# Nanobody variants against a bacterial prophage protein

The target is a bacterial prophage protein with the sequence: MRDFTLRFSDKADFRAFLRKLNWEEDEELQNAILVDEIGFTFSESGVSADGEPEYTRDEGYFVNIRLLDDGFDESVFREWVVTPERPLREWF

The starting nanobody, numbered sequentially rather than by an antibody scheme, is: QVQLQESGGGLVQAGGSLRLSCAASERYDGIISMGWYRQAPGKEREFVATINFIRSTKYADSVKGRFTISRDNAKNTVYLQMNSLKPEDTAVYYCAADDLRGPYEYTYWGQGTQVTVSS

Structure prediction before any mutation:
């Protein structure tokens, strides 16, 4: 198994990626790749006048994938692959 | 951008075998699928076989059991093993590829390789 974090510009960009793969119509593909759609993330950017933390939306729409077979060509995803300093979410 | 080069065509007797190859001109990422189409004189171009990045394959009914498609992911190269060839398999065979790049869907085509099956 191989795990990757992908970054898209937004949800629409991710949906276009799925359409290009024919994801919704390809049961074999759906069974071969696990998808965890994380979405937008947020980072603390300061404190409001009321003393509450303020948050800024991070750049990118994130999706984790797990390739269930080592024989798959992961280069298909390479343009979108990122390596976050910390895991955004762990697989179970 | 991507150029596909077919090879392995030729003349063969009925019942014989040929192996076609299709390679990209240079390594590139993002190929979803590669496959083969063929066109006989006076006929429309027809689907033969395709293989995707998870090695899922599809075949035209007319070639099932006789042709086998395979892919070398490291080289972006696809092969078509053609066995039990018949005169009806005579055609120009075209390699095609599709990728995930850009906002436009692309299908890349090779220039074709002639396969002639004599009776």
């Amino acid at each position: 198994m191989r795990d990757f974090t992908l970054r898209f510009s937004d949800k629409a960009d991710f949906r276009a990626f799925l359409r290009k793969l024919n994801w919704e119509e390809d049961e074999e593909l759906q069974n071969a790749i696990l998808v965890d759609e994380i979405g937008f993330t947020f980072s603390e950017s300061g404190v409001s006048a009321d003393g509450e933390p303020e948050y800024t939306r991070d750049e990118g729409y994130f999706v984790n994938i797990r390739l269930l077979d080592d024989g798959f060509d992961e280069s298909v995803f390479r343009e979108w692959v990122v390596t976050p300093e910390r895991p955004l979410r762990e697989w179970f | 951008q991507v150029q596909l080069q077919e090879s392995g065509g030729g003349l063969v007797q009925a019942g014989g075998s040929l192996r076609l190859s299709c390679a990209a001109s240079e390594r590139y990422d993002g190929i979803i699928s590669m496959g083969w189409y063929r066109q006989a004189p006076g006929k429309e171009r027809e689907f033969v076989a395709t293989i995707n990045f998870i090695r899922s394959t599809k075949y035209a009914d007319s070639v099932k059991g006789r042709f086998t498609i395979s892919r070398d992911n490291a080289k972006n190269t696809v092969y078509l093993q053609m066995n039990s060839l018949k005169p009806e398999d005579t055609a120009v065979y075209y390699c095609a590829a599709d990728d995930l790049r850009g906002p436009y869907e692309y299908t890349y085509w090779g220039q074709g390789t002639q396969v002639t099956v004599s009776s």

All structures and binding outcomes described here are computed predictions, not measurements.

## CDR1 and CDR3 beside the target's helices

The first variant carries D29->Y in CDR1 and is predicted to be harmless, ranking about level with the starting design. Binder D29 rests against target S75 and R78 and forms a salt bridge with the arginine. The tyrosine gives up S75 but still lies against R78, now through a hydrogen bond, which suggests that the charge pair is dispensable. The starting design remains the running best.

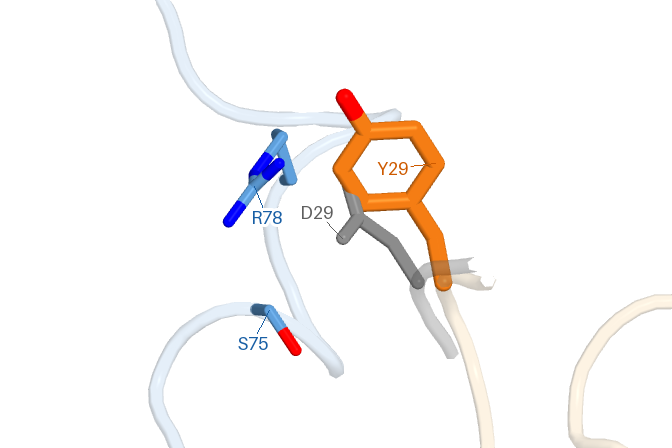
Binder change D29->Y beside target S75 and R78, with the old side chain in gray, the new one in orange and target residues in blue. Each close-up shows one of several predicted models, with close polar atoms joined by dashes; some don't hold up in repeat predictions, and the text doesn't count them.

Combining D29->Y with G102->S and Y104->E in CDR3 gives a variant that is more likely to bind, by the model. Binder Y29 again hydrogen-bonds to target R78. Whereas binder G102 has no lasting contact and Y104 only grazes target K20, both replacements make backbone hydrogen bonds to that lysine. Binder I54 also gains contact with target A32. Since D29->Y alone is neutral, the gain probably involves the CDR3 changes, though their shares cannot be separated. All three changes are carried forward.

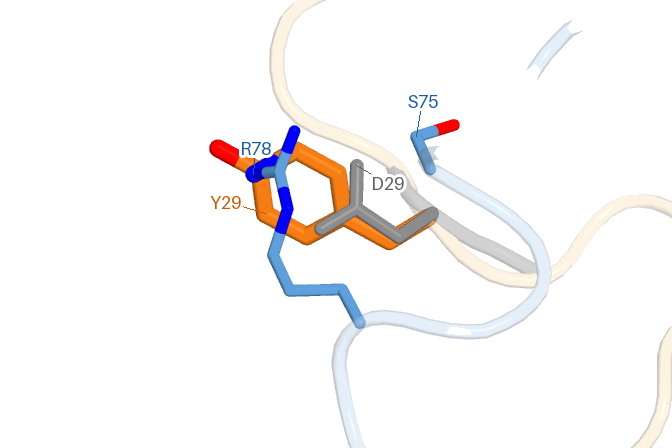
Binder change D29->Y in the combined variant, with target S75 and R78.

D99->S, in CDR3, is predicted to be helpful and joins the running best. Aspartate and serine both merely brush target K20, so the visible differences lie elsewhere. Binder R101 gains a salt bridge with target E79, and binder E104 exchanges its backbone bond to target K20 for a salt bridge with target R19. Binder Y28 replaces Y29 in packing against target R78. Removing a negative charge may free the loop's other charged side chains to pair with the target.

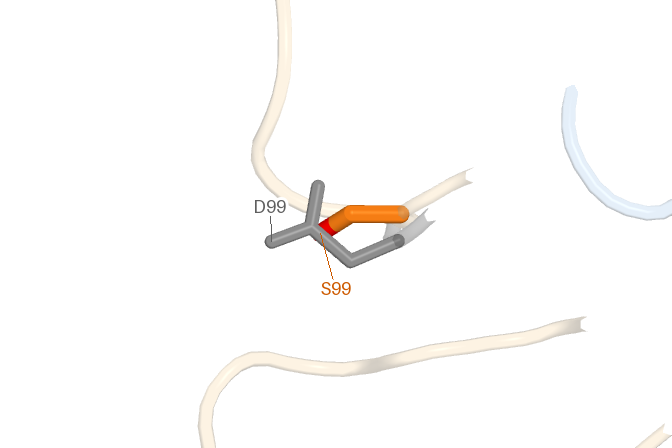
Binder change D99->S, with no target residue near enough to be drawn.

## CDR2 and the surrounding loops

With I54->T in CDR2, the nanobody is far less likely to bind, by the model. Binder I54 nestles among target E28, L29, A32 and F72, whereas the threonine variant cannot be placed reliably on the target. Threonine keeps the branched shape but is shorter and brings a hydroxyl, probably a poor match for this largely nonpolar patch.

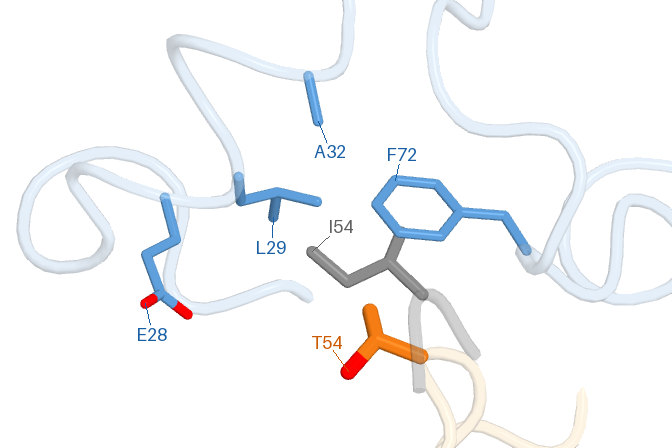
Binder change I54->T among target E28, L29, A32 and F72.

N52->R, also in CDR2, is predicted to be harmless. Binder N52 has no persistent partner, while the arginine forms salt bridges with target D26 and E28. Meanwhile, binder R55 loses its hydrogen bond to the backbone of target G71 and simply leans against that residue. This loss, or the cost of stripping water from charged groups, may offset the new pairings. The running best keeps N52.

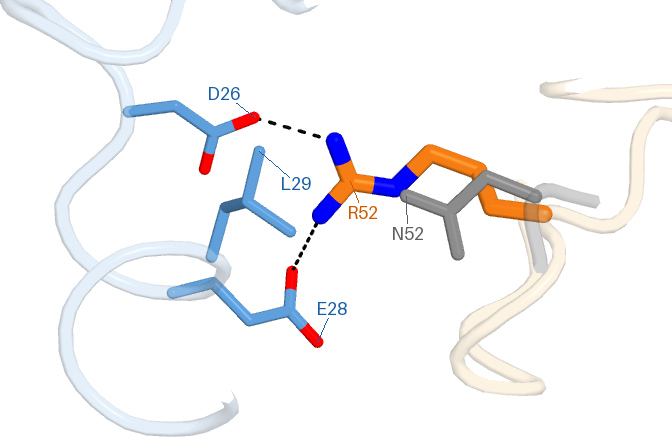
Binder change N52->R near target D26, E28 and L29.

A variant with R27->L in CDR1, I54->V in CDR2 and E104->I in CDR3 is less likely to bind, by the model. Binder R27 touches target S75 and makes a backbone hydrogen bond to it, and binder E104 pairs with target R19; neither nonpolar replacement holds a stable contact. Binder V54 keeps target L29, A32 and F72 and reaches I33, but loses E28. Any of these losses could contribute, and none of the changes is kept.

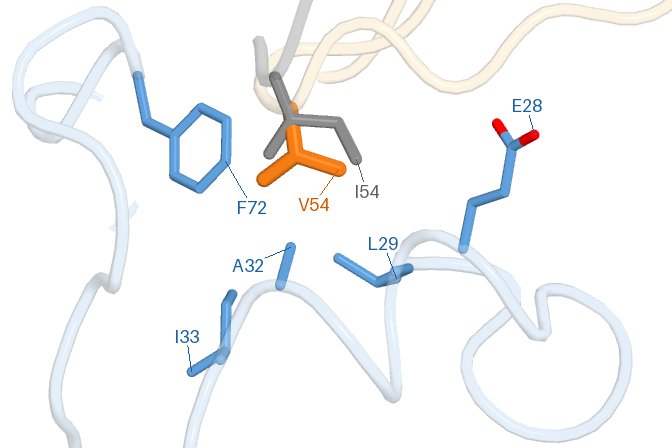
Binder change I54->V with target E28, L29, A32, I33 and F72.

The change I54->L is predicted to be very harmful. The isoleucine's contacts with target E28, L29, A32 and F72 give way to a complex too uncertain to interpret. Leucine has the same size and a similar nonpolar character, but branches one carbon farther from the backbone. The site therefore appears to select for shape as well as hydrophobicity.

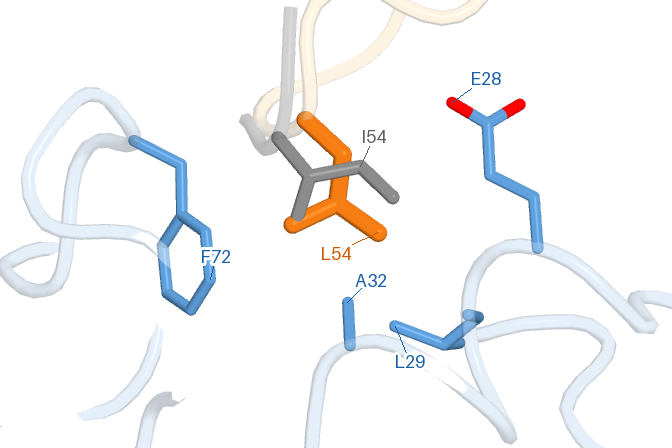
Binder change I54->L beside target E28, L29, A32 and F72.

Together, I54->F and R55->G in CDR2 and S102->G in CDR3 make binding far less likely, by the model. In the running best, binder I54 fills the patch around target L29 and F72, binder R55 bonds to the backbone of target G71, and binder S102 makes a backbone bond to target K20. No trustworthy arrangement emerges for the variant. The ring may crowd the patch and the glycines may loosen their loops, but no single change can be blamed.

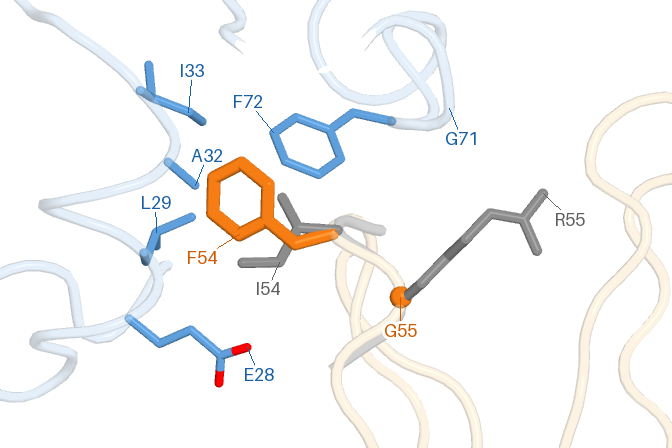
Binder changes I54->F and R55->G, laid onto the earlier design's pose, with target E28, L29, A32, I33, G71 and F72.

## The polar rim and the nonpolar patches

E104->D in CDR3 is predicted to be harmless. The binder's glutamate forms a salt bridge with target R19, and the shorter aspartate forms one with target K20 instead. These adjacent basic residues seem to offer a partner to an acid of either length. With no advantage from the exchange, the running best retains E104.

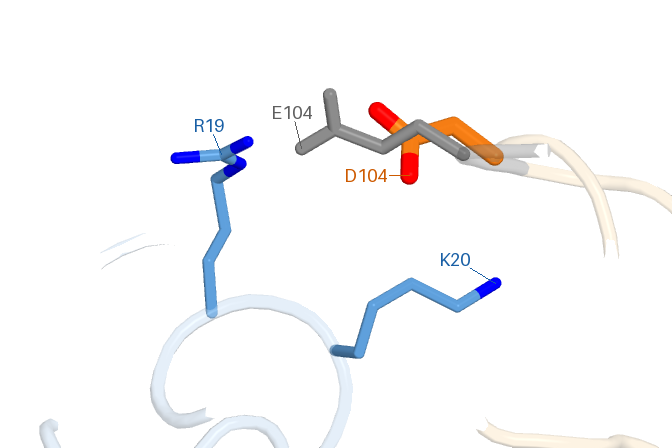
Binder change E104->D next to target R19 and K20.

In CDR1, G30->T leaves the nanobody less likely to bind, by the model. The glycine only skims target V76, while threonine presses against it. Although CDR2 gains contacts, including a hydrogen bond from binder N52 to target D26, binder Y28 parts from target S75 and R78, and binder I54 from target E28. A side chain here may nudge the loops out of their preferred seating, at a cost greater than the added contact is worth.

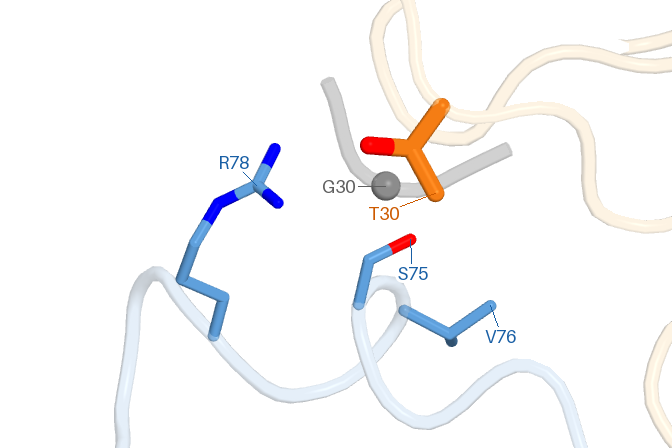
Binder change G30->T with target S75, V76 and R78.

On its own, I54->V is predicted to be harmful. Valine still meets target L29, A32 and F72 but no longer reaches E28. Binder S56 settles against target E28 and binder N52 bonds to target D26, while binder Y28 loses target S75 and R78. Valine shares isoleucine's branching and nonpolar character, which may explain why it costs less than threonine or leucine, but it probably underfills the site.

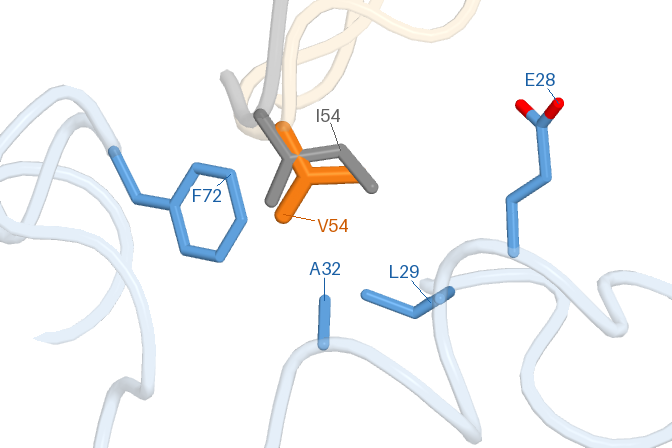
Binder change I54->V among target E28, L29, A32 and F72.

The G30->R variant is much less likely to bind, by the model. Where binder G30 sits lightly beside target V76, arginine leaves the complex without a dependable placement, so its contacts are unknown. Together with the threonine result, this suggests that there is little room here, or that CDR1 needs the backbone freedom of glycine.

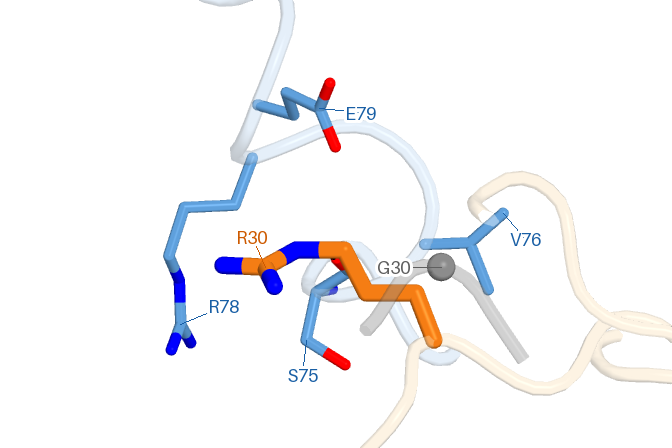
Binder change G30->R near target S75, V76, R78 and E79.

N52->D in CDR2 is predicted to be strongly harmful. Binder N52 has no regular contact to lose, and the variant's position on the target is unresolved, so contacts do not explain the result. Repulsion is a plausible cause, since aspartate would bring a negative charge near target D26 and E28. That reading fits the tolerance of both neutral asparagine and positive arginine.

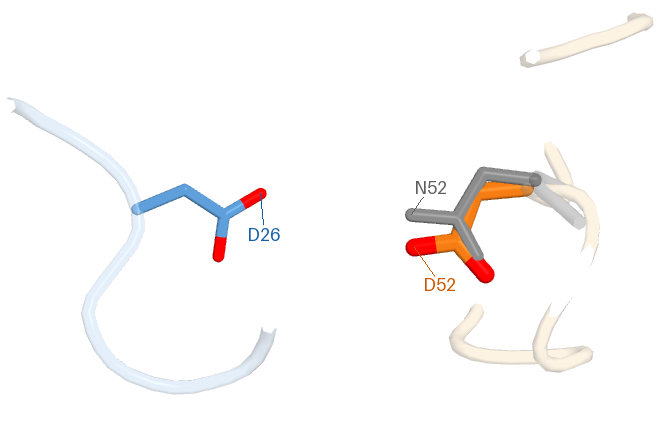
Binder change N52->D, laid onto the earlier design's pose, with target D26.

## The aromatic residues and the target's G71 loop

L100->R in CDR3 makes the nanobody far less likely to bind, by the model. Binder L100 lies between target helices, against F17, K20, L21, V76 and W80. With arginine, no convincing bound structure is found. Placing a long, charged side chain in this mostly hydrophobic pocket, next to a lysine, is probably too costly.

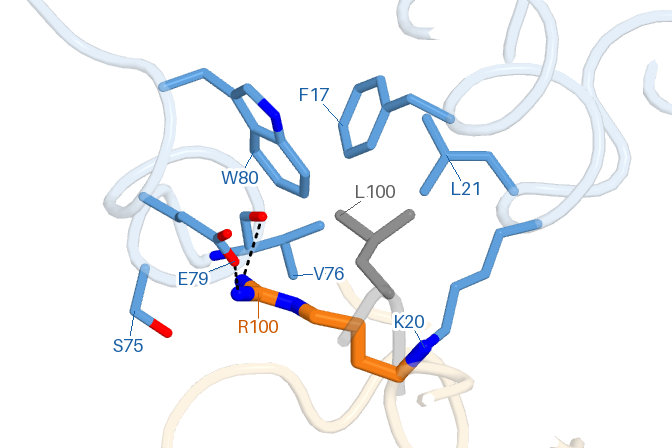
Binder change L100->R with target F17, K20, L21, S75, V76, E79 and W80.

In CDR2, R55->W is predicted to be harmless. The arginine's hydrogen bond to the backbone of target G71 is replaced by tryptophan packing against target F72. Binder framework residue N73 also loses its bond to target G71, and binder Y29 takes over from Y28 against target R78. Aromatic contact may roughly repay the lost polar bonds. The running best keeps R55.

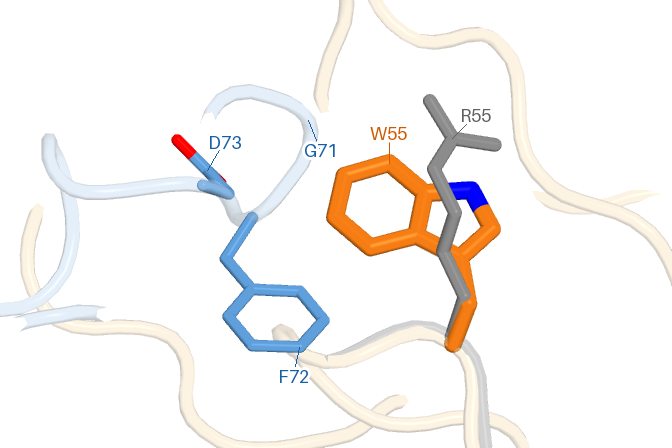
Binder change R55->W beside target G71, F72 and D73.

L100->I in CDR3 is predicted to be very helpful, and this variant becomes the running best. Isoleucine retains target F17, K20, V76 and W80, gives up L21 and adds a backbone hydrogen bond to K20. CDR1 rearranges too: binder Y29 replaces Y28 against target S75 and R78 and hydrogen-bonds to target E79, while binder R101 stops packing against that glutamate. Branching next to the backbone may steady CDR3 in a shape that suits both the pocket and the neighboring loop. The reverse exchange at binder position 54 also favors isoleucine, so these isomers are not interchangeable at either site.

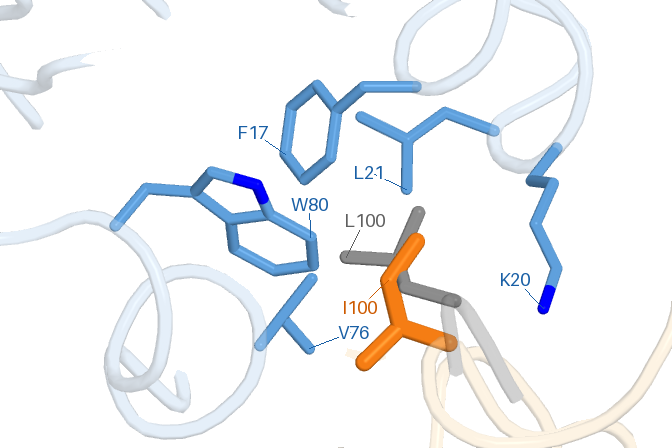
Binder change L100->I among target F17, K20, L21, V76 and W80.

A variant combining G30->R, I54->Y and I100->V is far less likely to bind, by the model, and is not carried forward. In the running best, binder G30 makes a backbone hydrogen bond to target S75, while binder I54 and I100 occupy the nonpolar sites by target F72 and W80, respectively. The variant has no reliable binding geometry. G30->R is already very harmful alone in an earlier background and may suffice, so the effects of the bulkier tyrosine and smaller valine remain unresolved.

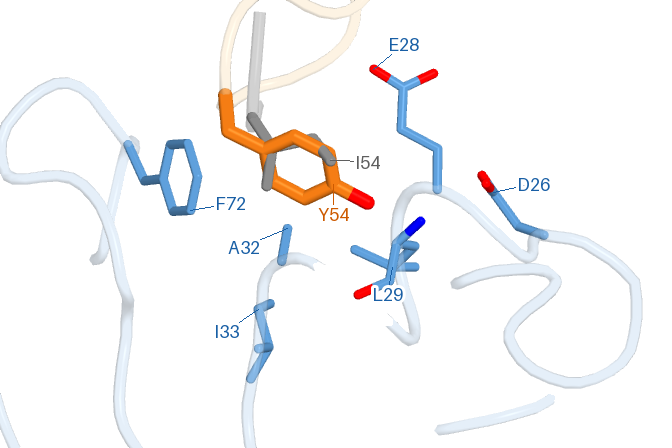
Binder change I54->Y, laid onto the earlier design's pose, with target D26, E28, L29, A32, I33 and F72.

## The whole interface

The best design overall carries D29->Y, D99->S, L100->I, G102->S and Y104->E, and by the model it is far more likely to bind than the starting nanobody. Its interface is predicted with confidence, and its sequence is: QVQLQESGGGLVQAGGSLRLSCAASERYYGIISMGWYRQAPGKEREFVATINFIRSTKYADSVKGRFTISRDNAKNTVYLQMNSLKPEDTAVYYCAADSIRSPEEYTYWGQGTQVTVSS

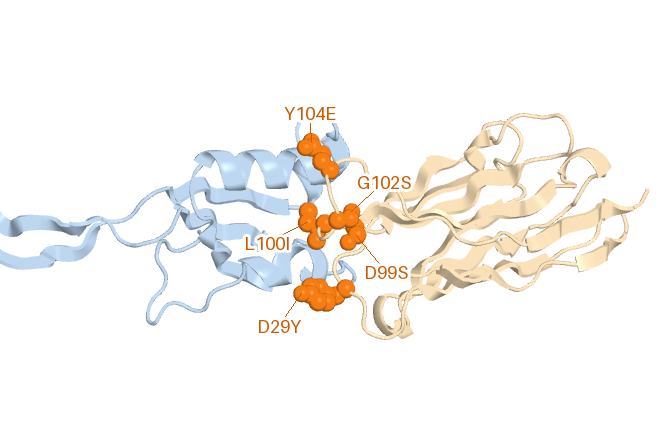
The whole final complex, with the target in pale blue, the binder in pale orange and side chains that differ from the start as orange spheres.

The predictions favor a binder with closely fitted nonpolar anchors. Isoleucine is the best residue tried both at binder position 100, against target F17, K20, V76 and W80, and at binder position 54, against target E28, L29, A32 and F72. Binder F53 lies against target L21, L29, I33, V76 and F77, and binder framework residues R71 and N73 engage target D73, although no variant tests these positions.

Around the anchors, the predictions favor polar residues: on the binder, Y29 facing target S75, R78 and E79, serines at 99 and 102 with backbone bonds to target K20, and an acid at 104 near target R19 or K20. Binder position 55 accepts arginine or tryptophan, and position 52 accepts asparagine or arginine, with no net benefit from the added salt bridges.

The changes to avoid in the binder, by the model, are threonine or arginine in place of G30, a negative charge at 52, arginine at 100, and a smaller, more polar or differently branched side chain at 54.